Side-chain requirements of a minibinder against GH14654p

A helical tryptophan, with two phenylalanines for company, is the most distinctive residue of the site considered here on GH14654p, a protein from Brachycera. The starting design is a helical minibinder of 88 residues. All structures and binding outcomes are predictions from a modelled interface, and none is measured.

Target: MSSSGIVLYGTDLSPCVRTVKLTLKVLNLDYEYKEVNLQAGEHLSEEYVKKNPQHTVPMLDDNGTFIWDSHAIAAYLVDKYAKSDELYPKDLAKRAIVNQRLFFDASVIYASIANVSRPFWINGVTEVPQEKLDAVHQGLKLLETFLGNSPYLAGDSLTLADLSTGPTVSAVPAAVDIDPATYPKVTAWLDRLNKLPYYKEINEAPAQSYVAFLRSKWTKLGDK

Starting design: SARERYRRLLKEQYERKLRYRELYDAAAGDGERQEEIAQALTADLEQFLADQFPDADTEEDRQMLARLKVQAALKPFLLIKEPSAAGQ

Predicted complex (target, then binder):
Amino acid sequence: MSSSGIVLYGTDLSPCVRTVKLTLKVLNLDYEYKEVNLQAGEHLSEEYVKKNPQHTVPMLDDNGTFIWDSHAIAAYLVDKYAKSDELYPKDLAKRAIVNQRLFFDASVIYASIANVSRPFWINGVTEVPQEKLDAVHQGLKLLETFLGNSPYLAGDSLTLADLSTGPTVSAVPAAVDIDPATYPKVTAWLDRLNKLPYYKEINEAPAQSYVAFLRSKWTKLGDK
Amino acid sequence: SARERYRRLLKEQYERKLRYRELYDAAAGDGERQEEIAQALTADLEQFLADQFPDADTEEDRQMLARLKVQAALKPFLLIKEPSAAGQ
Repeated sequence: MSSSGIVLYGTDLSPCVRTVKLTLKVLNLDYEYKEVNLQAGEHLSEEYVKKNPQHTVPMLDDNGTFIWDSHAIAAYLVDKYAKSDELYPKDLAKRAIVNQRLFFDASVIYASIANVSRPFWINGVTEVPQEKLDAVHQGLKLLETFLGNSPYLAGDSLTLADLSTGPTVSAVPAAVDIDPATYPKVTAWLDRLNKLPYYKEINEAPAQSYVAFLRSKWTKLGDK
Repeated sequence: SARERYRRLLKEQYERKLRYRELYDAAAGDGERQEEIAQALTADLEQFLADQFPDADTEEDRQMLARLKVQAALKPFLLIKEPSAAGQ
């Protein structure tokens, strides 16, 4: 399929994997996609763990350089292969804002969703305490604030901040509804991203599938 | 190691799911038979895990068993796939 020497290991159900797929698509990079069967434990094999001791997806193999963590992969790809710096500015102040949003995505939004879903994946827990839903809402309120200042998360044009946070936010409906009246800027931003053909193609169906699955598992979601 | 044991048991569960999937797909159009097959898979996986964890005495074993049970519930013919369902 690809002569580039780029291989992506992942599964479409992972929003982090979709971030890397989106980045590769925007950069118009050819790559081989190797699906990792998590249900069969392929990520836990000796071969996989030797390359990525955290045994997570995504993992990138760029001509023998193995990189994992979707934000690290995306930044690497842009710095190495992009024709321009639009996705990841070289201007230090603009770059700092993109980095700030990437850390916000990882430590606030993704973390809040993981805290909702992890008890299910680890222990089969189907009741979600209200405090965890409140934390998801707190992240959404900050996201709404950031989008009050610009149409994209880190400024006037698309950056890695959008390509990472968009897929993450697509998982939020597994825990809370993103009410357009409460979150009009987030809603408009998600609509804006979905108008990009490559974004909708890569992100929408897997996100909807994951949300539907988790929603079907909850026996109690908050206090009601 | 715990990781190697967990991976081995995951793989064996998955292989059992695939064998039942063949039976399930072959019974297309017979909903009663398909339900019987889904229930048989559930019972098989429960017995498999009971055999692997007869006591579940340590926290590690209880945690591993809990994780395997969640994964066992992810049946390939009843689980999230692409909306087109049959995409393999």

Initially, binder helix 1 lies against target residues between Asn37 and Val49, while helix 3 meets the target's Phe120 to Asn123, Gln39, Ser209 and Phe213. Every mutation is in the binder, and each mutant is made from and compared with the parent, the best design so far.

1. With leucine in place of Glu15, proline in place of Val70 and aspartate in place of Ala73, predicted binding deteriorates sharply. No reliable pose emerges. Of the original residues, only Val70 has steady contacts, with the target's Phe120 and Trp121, but this mutant cannot apportion the blame.

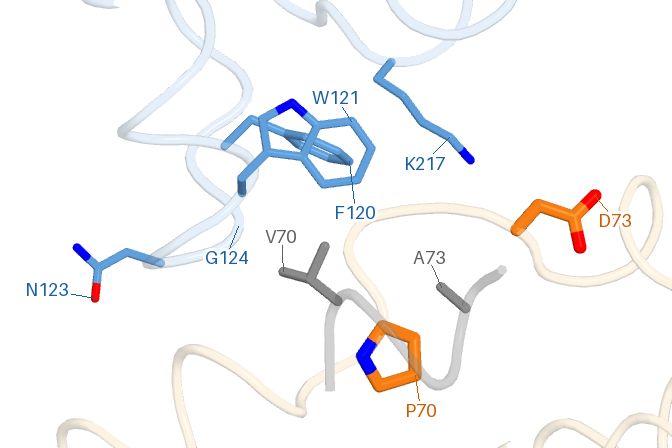
Proline in place of Val70 and aspartate in place of Ala73, laid onto the parent's pose near target Phe120, Trp121 and Lys217, with old side chains gray, new ones orange and target residues blue. In every panel, a dashed line is a polar contact in that particular model; only those that persist from model to model count as bonds in the text.

2. Aspartate in place of Ala73, taken alone, keeps predicted affinity about the same. The alanine has no steady partner, and the aspartate only grazes the target's Lys217. The opposite charges apparently meet too loosely to help, and the parent is retained.

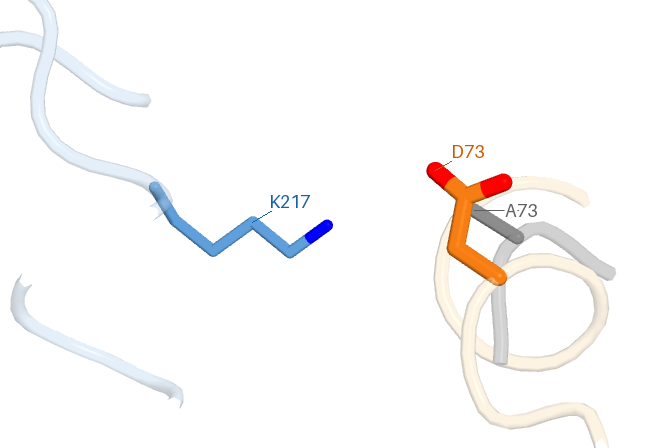
Aspartate in place of Ala73, with target Lys217.

3. If the binder takes on asparagine in place of Leu10, leucine in place of Ala66 and methionine in place of Ile80, its engagement is expected to be severely impaired. In the parent, Leu10 skims the target around Ala40, Ala66 rests on target Asn123, and Ile80 on target Ser209 and Phe213. The mutant cannot be placed with confidence, and the three effects are inseparable.

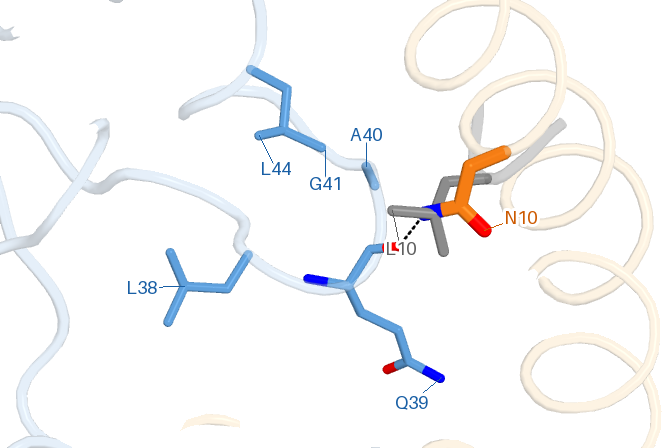
Asparagine in place of Leu10, with target Leu38 to Gly41 and Leu44.

4. Carrying only proline in place of Val70, the binder forms a far weaker predicted interaction than the parent. Valine's packing against the target's Phe120 and Trp121 gives way to an uncertain pose. Proline lacks an amide hydrogen and restricts the backbone, which helix 3 may accommodate poorly in this parent.

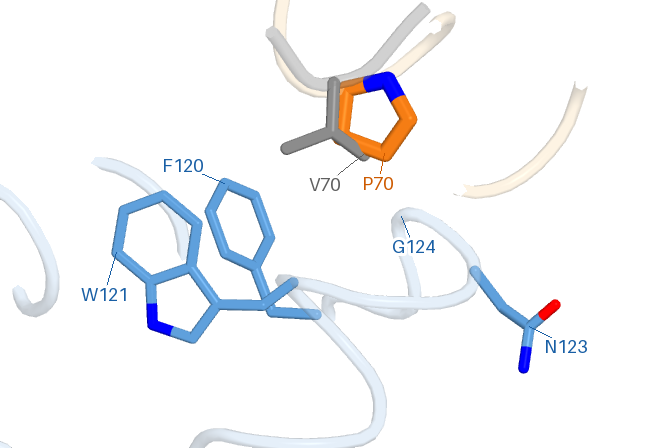
Proline in place of Val70, laid onto the parent's pose beside target Phe120 and Trp121.

5. The binder is altered by phenylalanine in place of Gln63, and its modelled grip is greatly loosened. Glutamine lies against the target's Ile122, whereas the mutant finds no convincing position. Although isoleucine is a plausible hydrophobic partner, a rigid ring may not fit here.

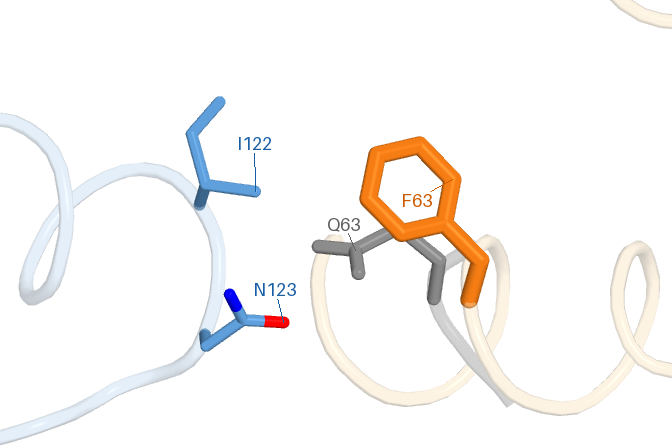
Phenylalanine in place of Gln63, with target Ile122 and Asn123.

6. Asparagine in place of Gln63, alanine in place of Arg67 and glutamate in place of Ile80 would seem to leave predicted affinity far lower. The first two shorten side chains that rest on target Ile122, and the third puts a charge where isoleucine meets target Phe213. Any of these could contribute, and there is no dependable pose to inspect.

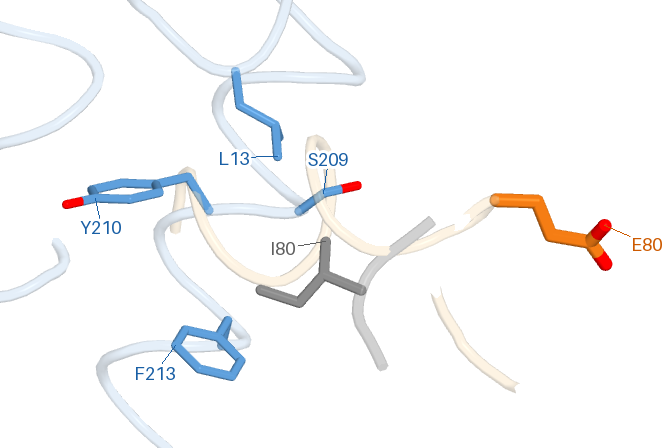
Glutamate in place of Ile80, laid onto the parent's pose near target Leu13, Ser209, Tyr210 and Phe213.

7. With phenylalanine in place of Leu41, arginine in place of Gln63 and asparagine in place of Lys81, computed binding deteriorates. Position 41, in helix 2, has no steady contact before or after. Arg63 only brushes target Ile122 and Asn123, while Asn81 newly reaches target Leu38 and the binder's Leu78 gains target Phe213. Looser packing at position 63 may outweigh these gains, though it is not tested alone.

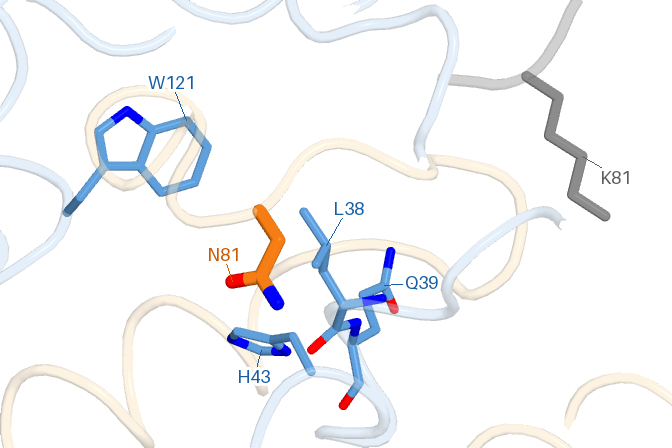
Asparagine in place of Lys81, with the parent laid onto the new pose near target Leu38, Gln39, His43 and Trp121.

8. Tyrosine in place of Leu10 lowers predicted affinity steeply. Leucine lightly touches the target's Leu38 to Gly41 and Leu44, and with tyrosine the binder has no trustworthy placement. Space beside this stretch may be too limited for the ring to sit comfortably.

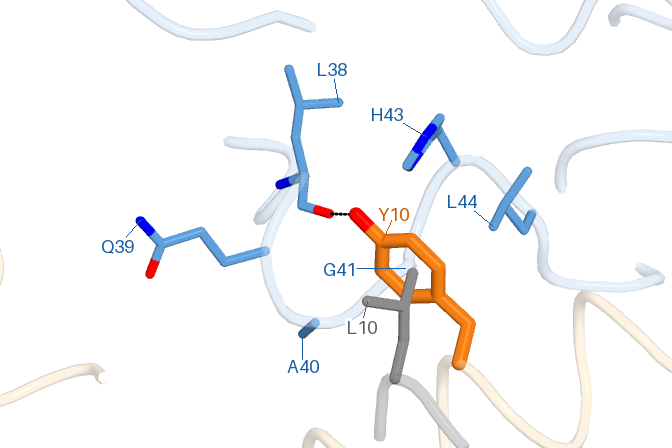
Tyrosine in place of Leu10, with target Leu38 to Gly41, His43 and Leu44.

9. If the binder takes on arginine in place of Tyr14, its engagement is predicted to be badly impaired. The tyrosine hydrogen-bonds to target Asn37 and lies against that residue, Gln39 and Ala40. Arginine yields no reliable pose; it can donate hydrogen bonds, but presumably cannot reproduce the ring's fit.

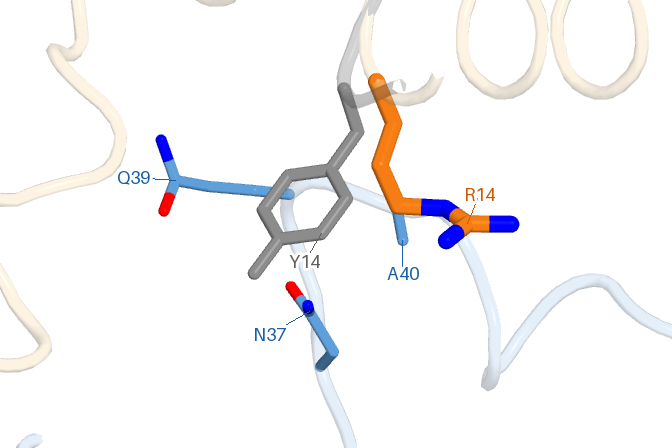
Arginine in place of Tyr14, with target Asn37, Gln39 and Ala40.

10. Carrying glutamine in place of Tyr14, the binder forms a much weaker modelled interaction than the parent. The pose is again unresolved. As neither a charged nor a neutral polar side chain serves, the surface around target Asn37 probably favors tyrosine's combination of ring and hydroxyl.

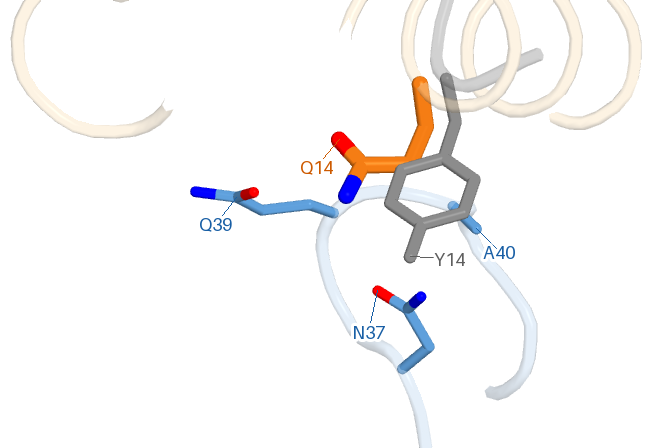
Glutamine in place of Tyr14, with target Asn37, Gln39 and Ala40.

11. The binder is altered by phenylalanine in place of Leu74, isoleucine in place of Lys75 and asparagine in place of Lys81, and its predicted grip is tightened. Phe74 keeps leucine's contacts with target Gln39, Trp121 and Phe213 and adds target Leu13, whereas positions 75 and 81 remain without steady partners. The pose shifts, bringing the binder's Leu10 onto target Gly41 and its Phe77 onto target Ser209 and Ala212. Meanwhile, binder Lys17 loses its hydrogen bond to target Gln39, and binder Ile80 leaves target Phe213. Better filling of an aromatic hollow is a plausible explanation, but no mutation is isolated. All three pass into the new parent.

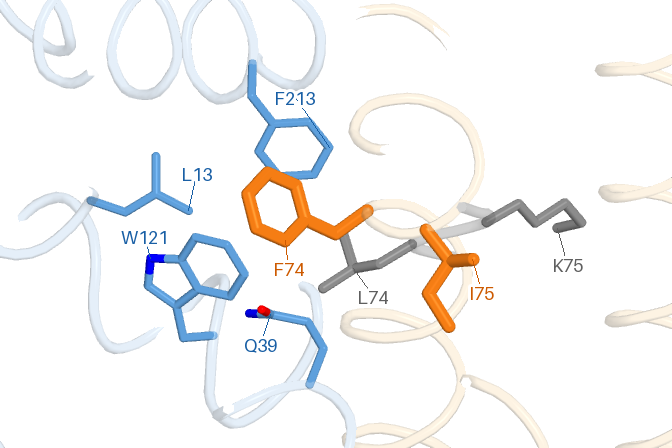
Phenylalanine in place of Leu74 and isoleucine in place of Lys75, with target Leu13, Gln39, Trp121 and Phe213.

12. It would seem that lysine in place of Arg7 leaves computed affinity lower. Arginine hydrogen-bonds to the backbone of target Gly41 and lies along that residue, Leu44 and Ser45. Lysine bonds instead to the backbone of Leu44 and packs only there. The binder's Arg3 also loses target Leu44 and Val49, and its Leu10 loses Gly41, suggesting that arginine's reach and shape matter beyond its charge.

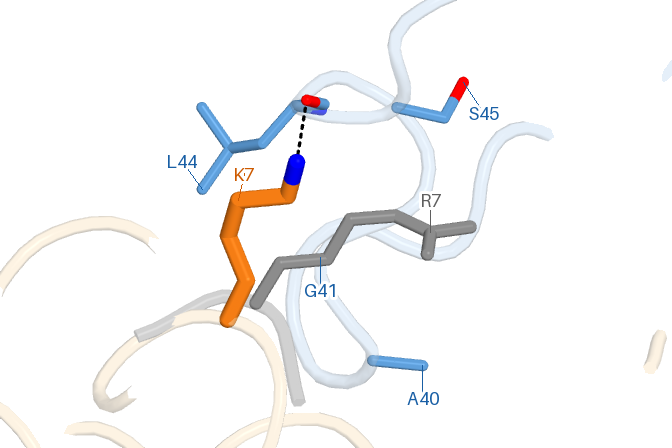
Lysine in place of Arg7, with target Ala40, Gly41, Leu44 and Ser45.

13. With tyrosine in place of Leu10 in the current parent, predicted binding deteriorates. The ring keeps leucine's contacts with target Ala40 and Gly41 and adds Gln39, but the binder's Tyr6 parts from target Leu44. As in mutant 8, the extra bulk may unsettle helix 1.

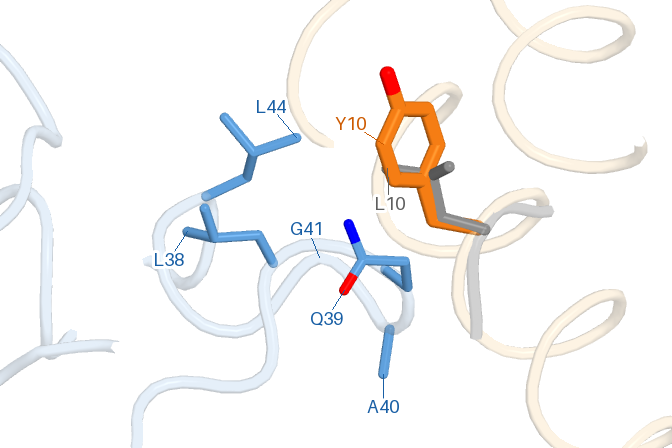
Tyrosine in place of Leu10, with target Leu38 to Gly41 and Leu44.

14. Methionine in place of Lys11 greatly lowers modelled affinity. Methionine settles against target Ala40, which lysine only skims, while the binder's Arg3 loses target Val49. These small differences do not explain so large a loss.

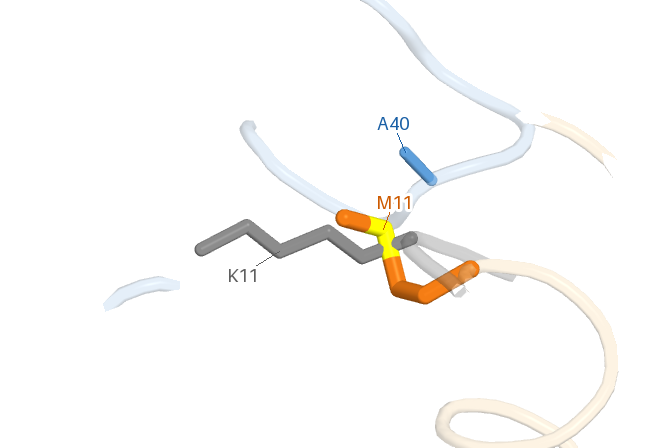
Methionine in place of Lys11, with target Ala40.

15. If the binder now takes on aspartate in place of Ala73, its engagement is expected to be enhanced. Both side chains make only glancing contact with target Phe213 and Lys217, but the binder's Phe74 gains target Tyr210. Attraction to Lys217 may count for more in the shifted pose than in mutant 2, although the contacts do not establish this. This mutant becomes the parent.

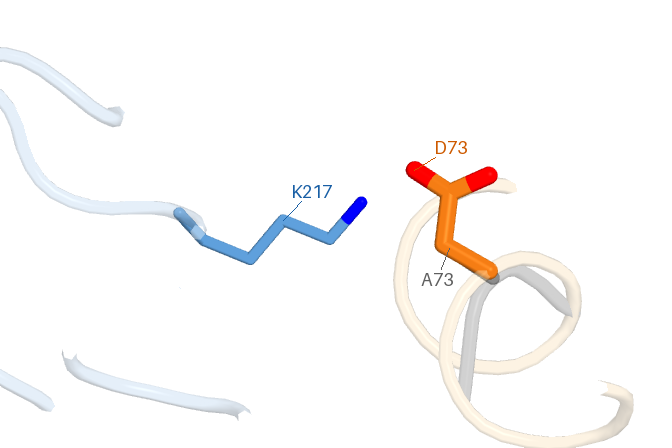
Aspartate in place of Ala73, with target Lys217.

16. Carrying tyrosine in place of Asp73, the binder forms a far weaker predicted interaction than the parent. Tyrosine has no steady partner where aspartate grazes target Phe213 and Lys217, and the pose moves. Binder Phe74 trades target Leu13 for Phe120, and binder Leu10 and Gln71 lose target Gly41 and Trp121, respectively. New contacts from binder Ile80 to target Leu13 and binder Gln88 to target Tyr110 do not compensate. Since uncharged alanine is tolerated, bulk is probably much of the problem.

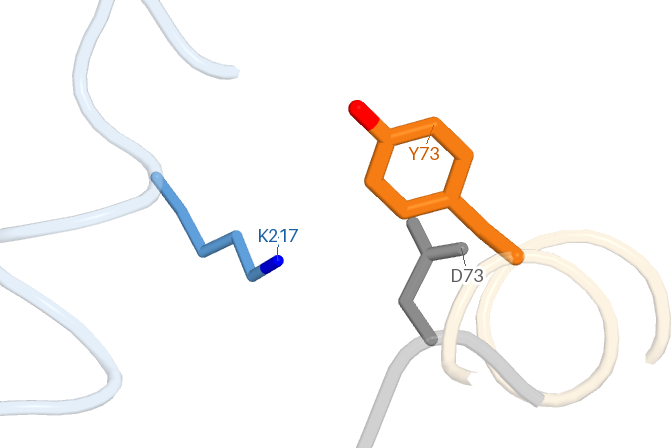
Tyrosine in place of Asp73, with target Lys217.

17. The current parent is altered by proline in place of Val70, and its computed grip is tightened. Proline keeps valine's contacts with target Phe120 and Trp121, while binder Leu10 gains packing on target Ala40 and binder Gln71 a hydrogen bond to target Gln39. Proline's ring often sits well against aromatic faces, and the shifted pose may accommodate a backbone constraint that the starting design does not in mutant 4. The mutation is kept.

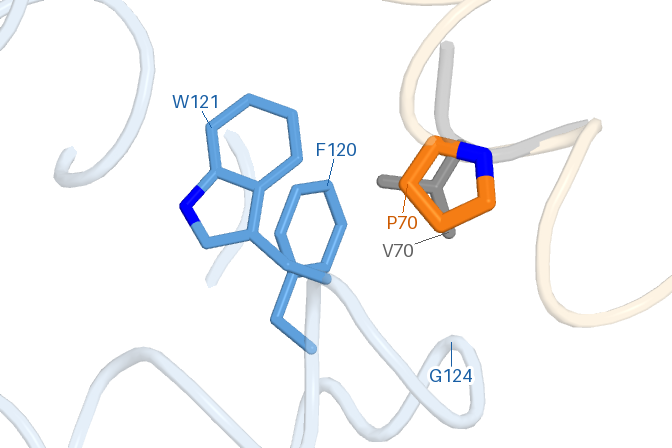
Proline in place of Val70, with target Phe120, Trp121 and Gly124.

Mutant 17 is the best design overall and is predicted to bind far better than the start, through a confidently modelled interface. It carries Pro70, Asp73, Phe74, Ile75 and Asn81.

Final design: SARERYRRLLKEQYERKLRYRELYDAAAGDGERQEEIAQALTADLEQFLADQFPDADTEEDRQMLARLKPQADFIPFLLINEPSAAGQ

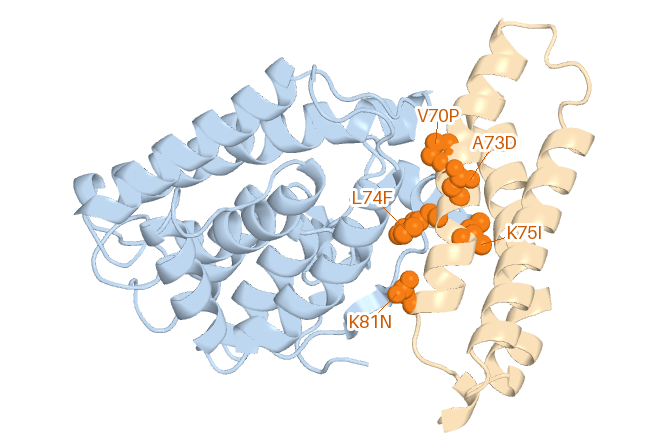
The whole final complex, with the target pale blue, the binder pale orange and side chains that differ from the start as orange spheres.

On binder helix 1, the predictions favor keeping the original side chains: arginine at 7 to reach the backbone of target Gly41, leucine at 10 against target Ala40 and Gly41, and tyrosine at 14 to pack and hydrogen-bond at target Asn37. The binder's Arg3 and Tyr6 cover target Leu44. Lysine at 7, tyrosine at 10, methionine at 11, and arginine or glutamine at 14 are all disfavored.

On helix 3, the predictions favor nonpolar rings against the target's aromatic residues. Binder Phe74, introduced only alongside other mutations, sits among target Leu13, Gln39, Trp121 and Phe213, and binder Phe77 covers target Ser209, Ala212 and Phe213. Polar contacts complete the final model, with binder Gln71 hydrogen-bonded to target Gln39 and binder Asp73 in a salt bridge with target Lys217. Phenylalanine at 63 and tyrosine at 73 are best avoided. Proline at 70 and aspartate at 73 are favored only in the later parents with the shifted pose; in the starting design, the first is predicted to be very harmful and the second about neutral.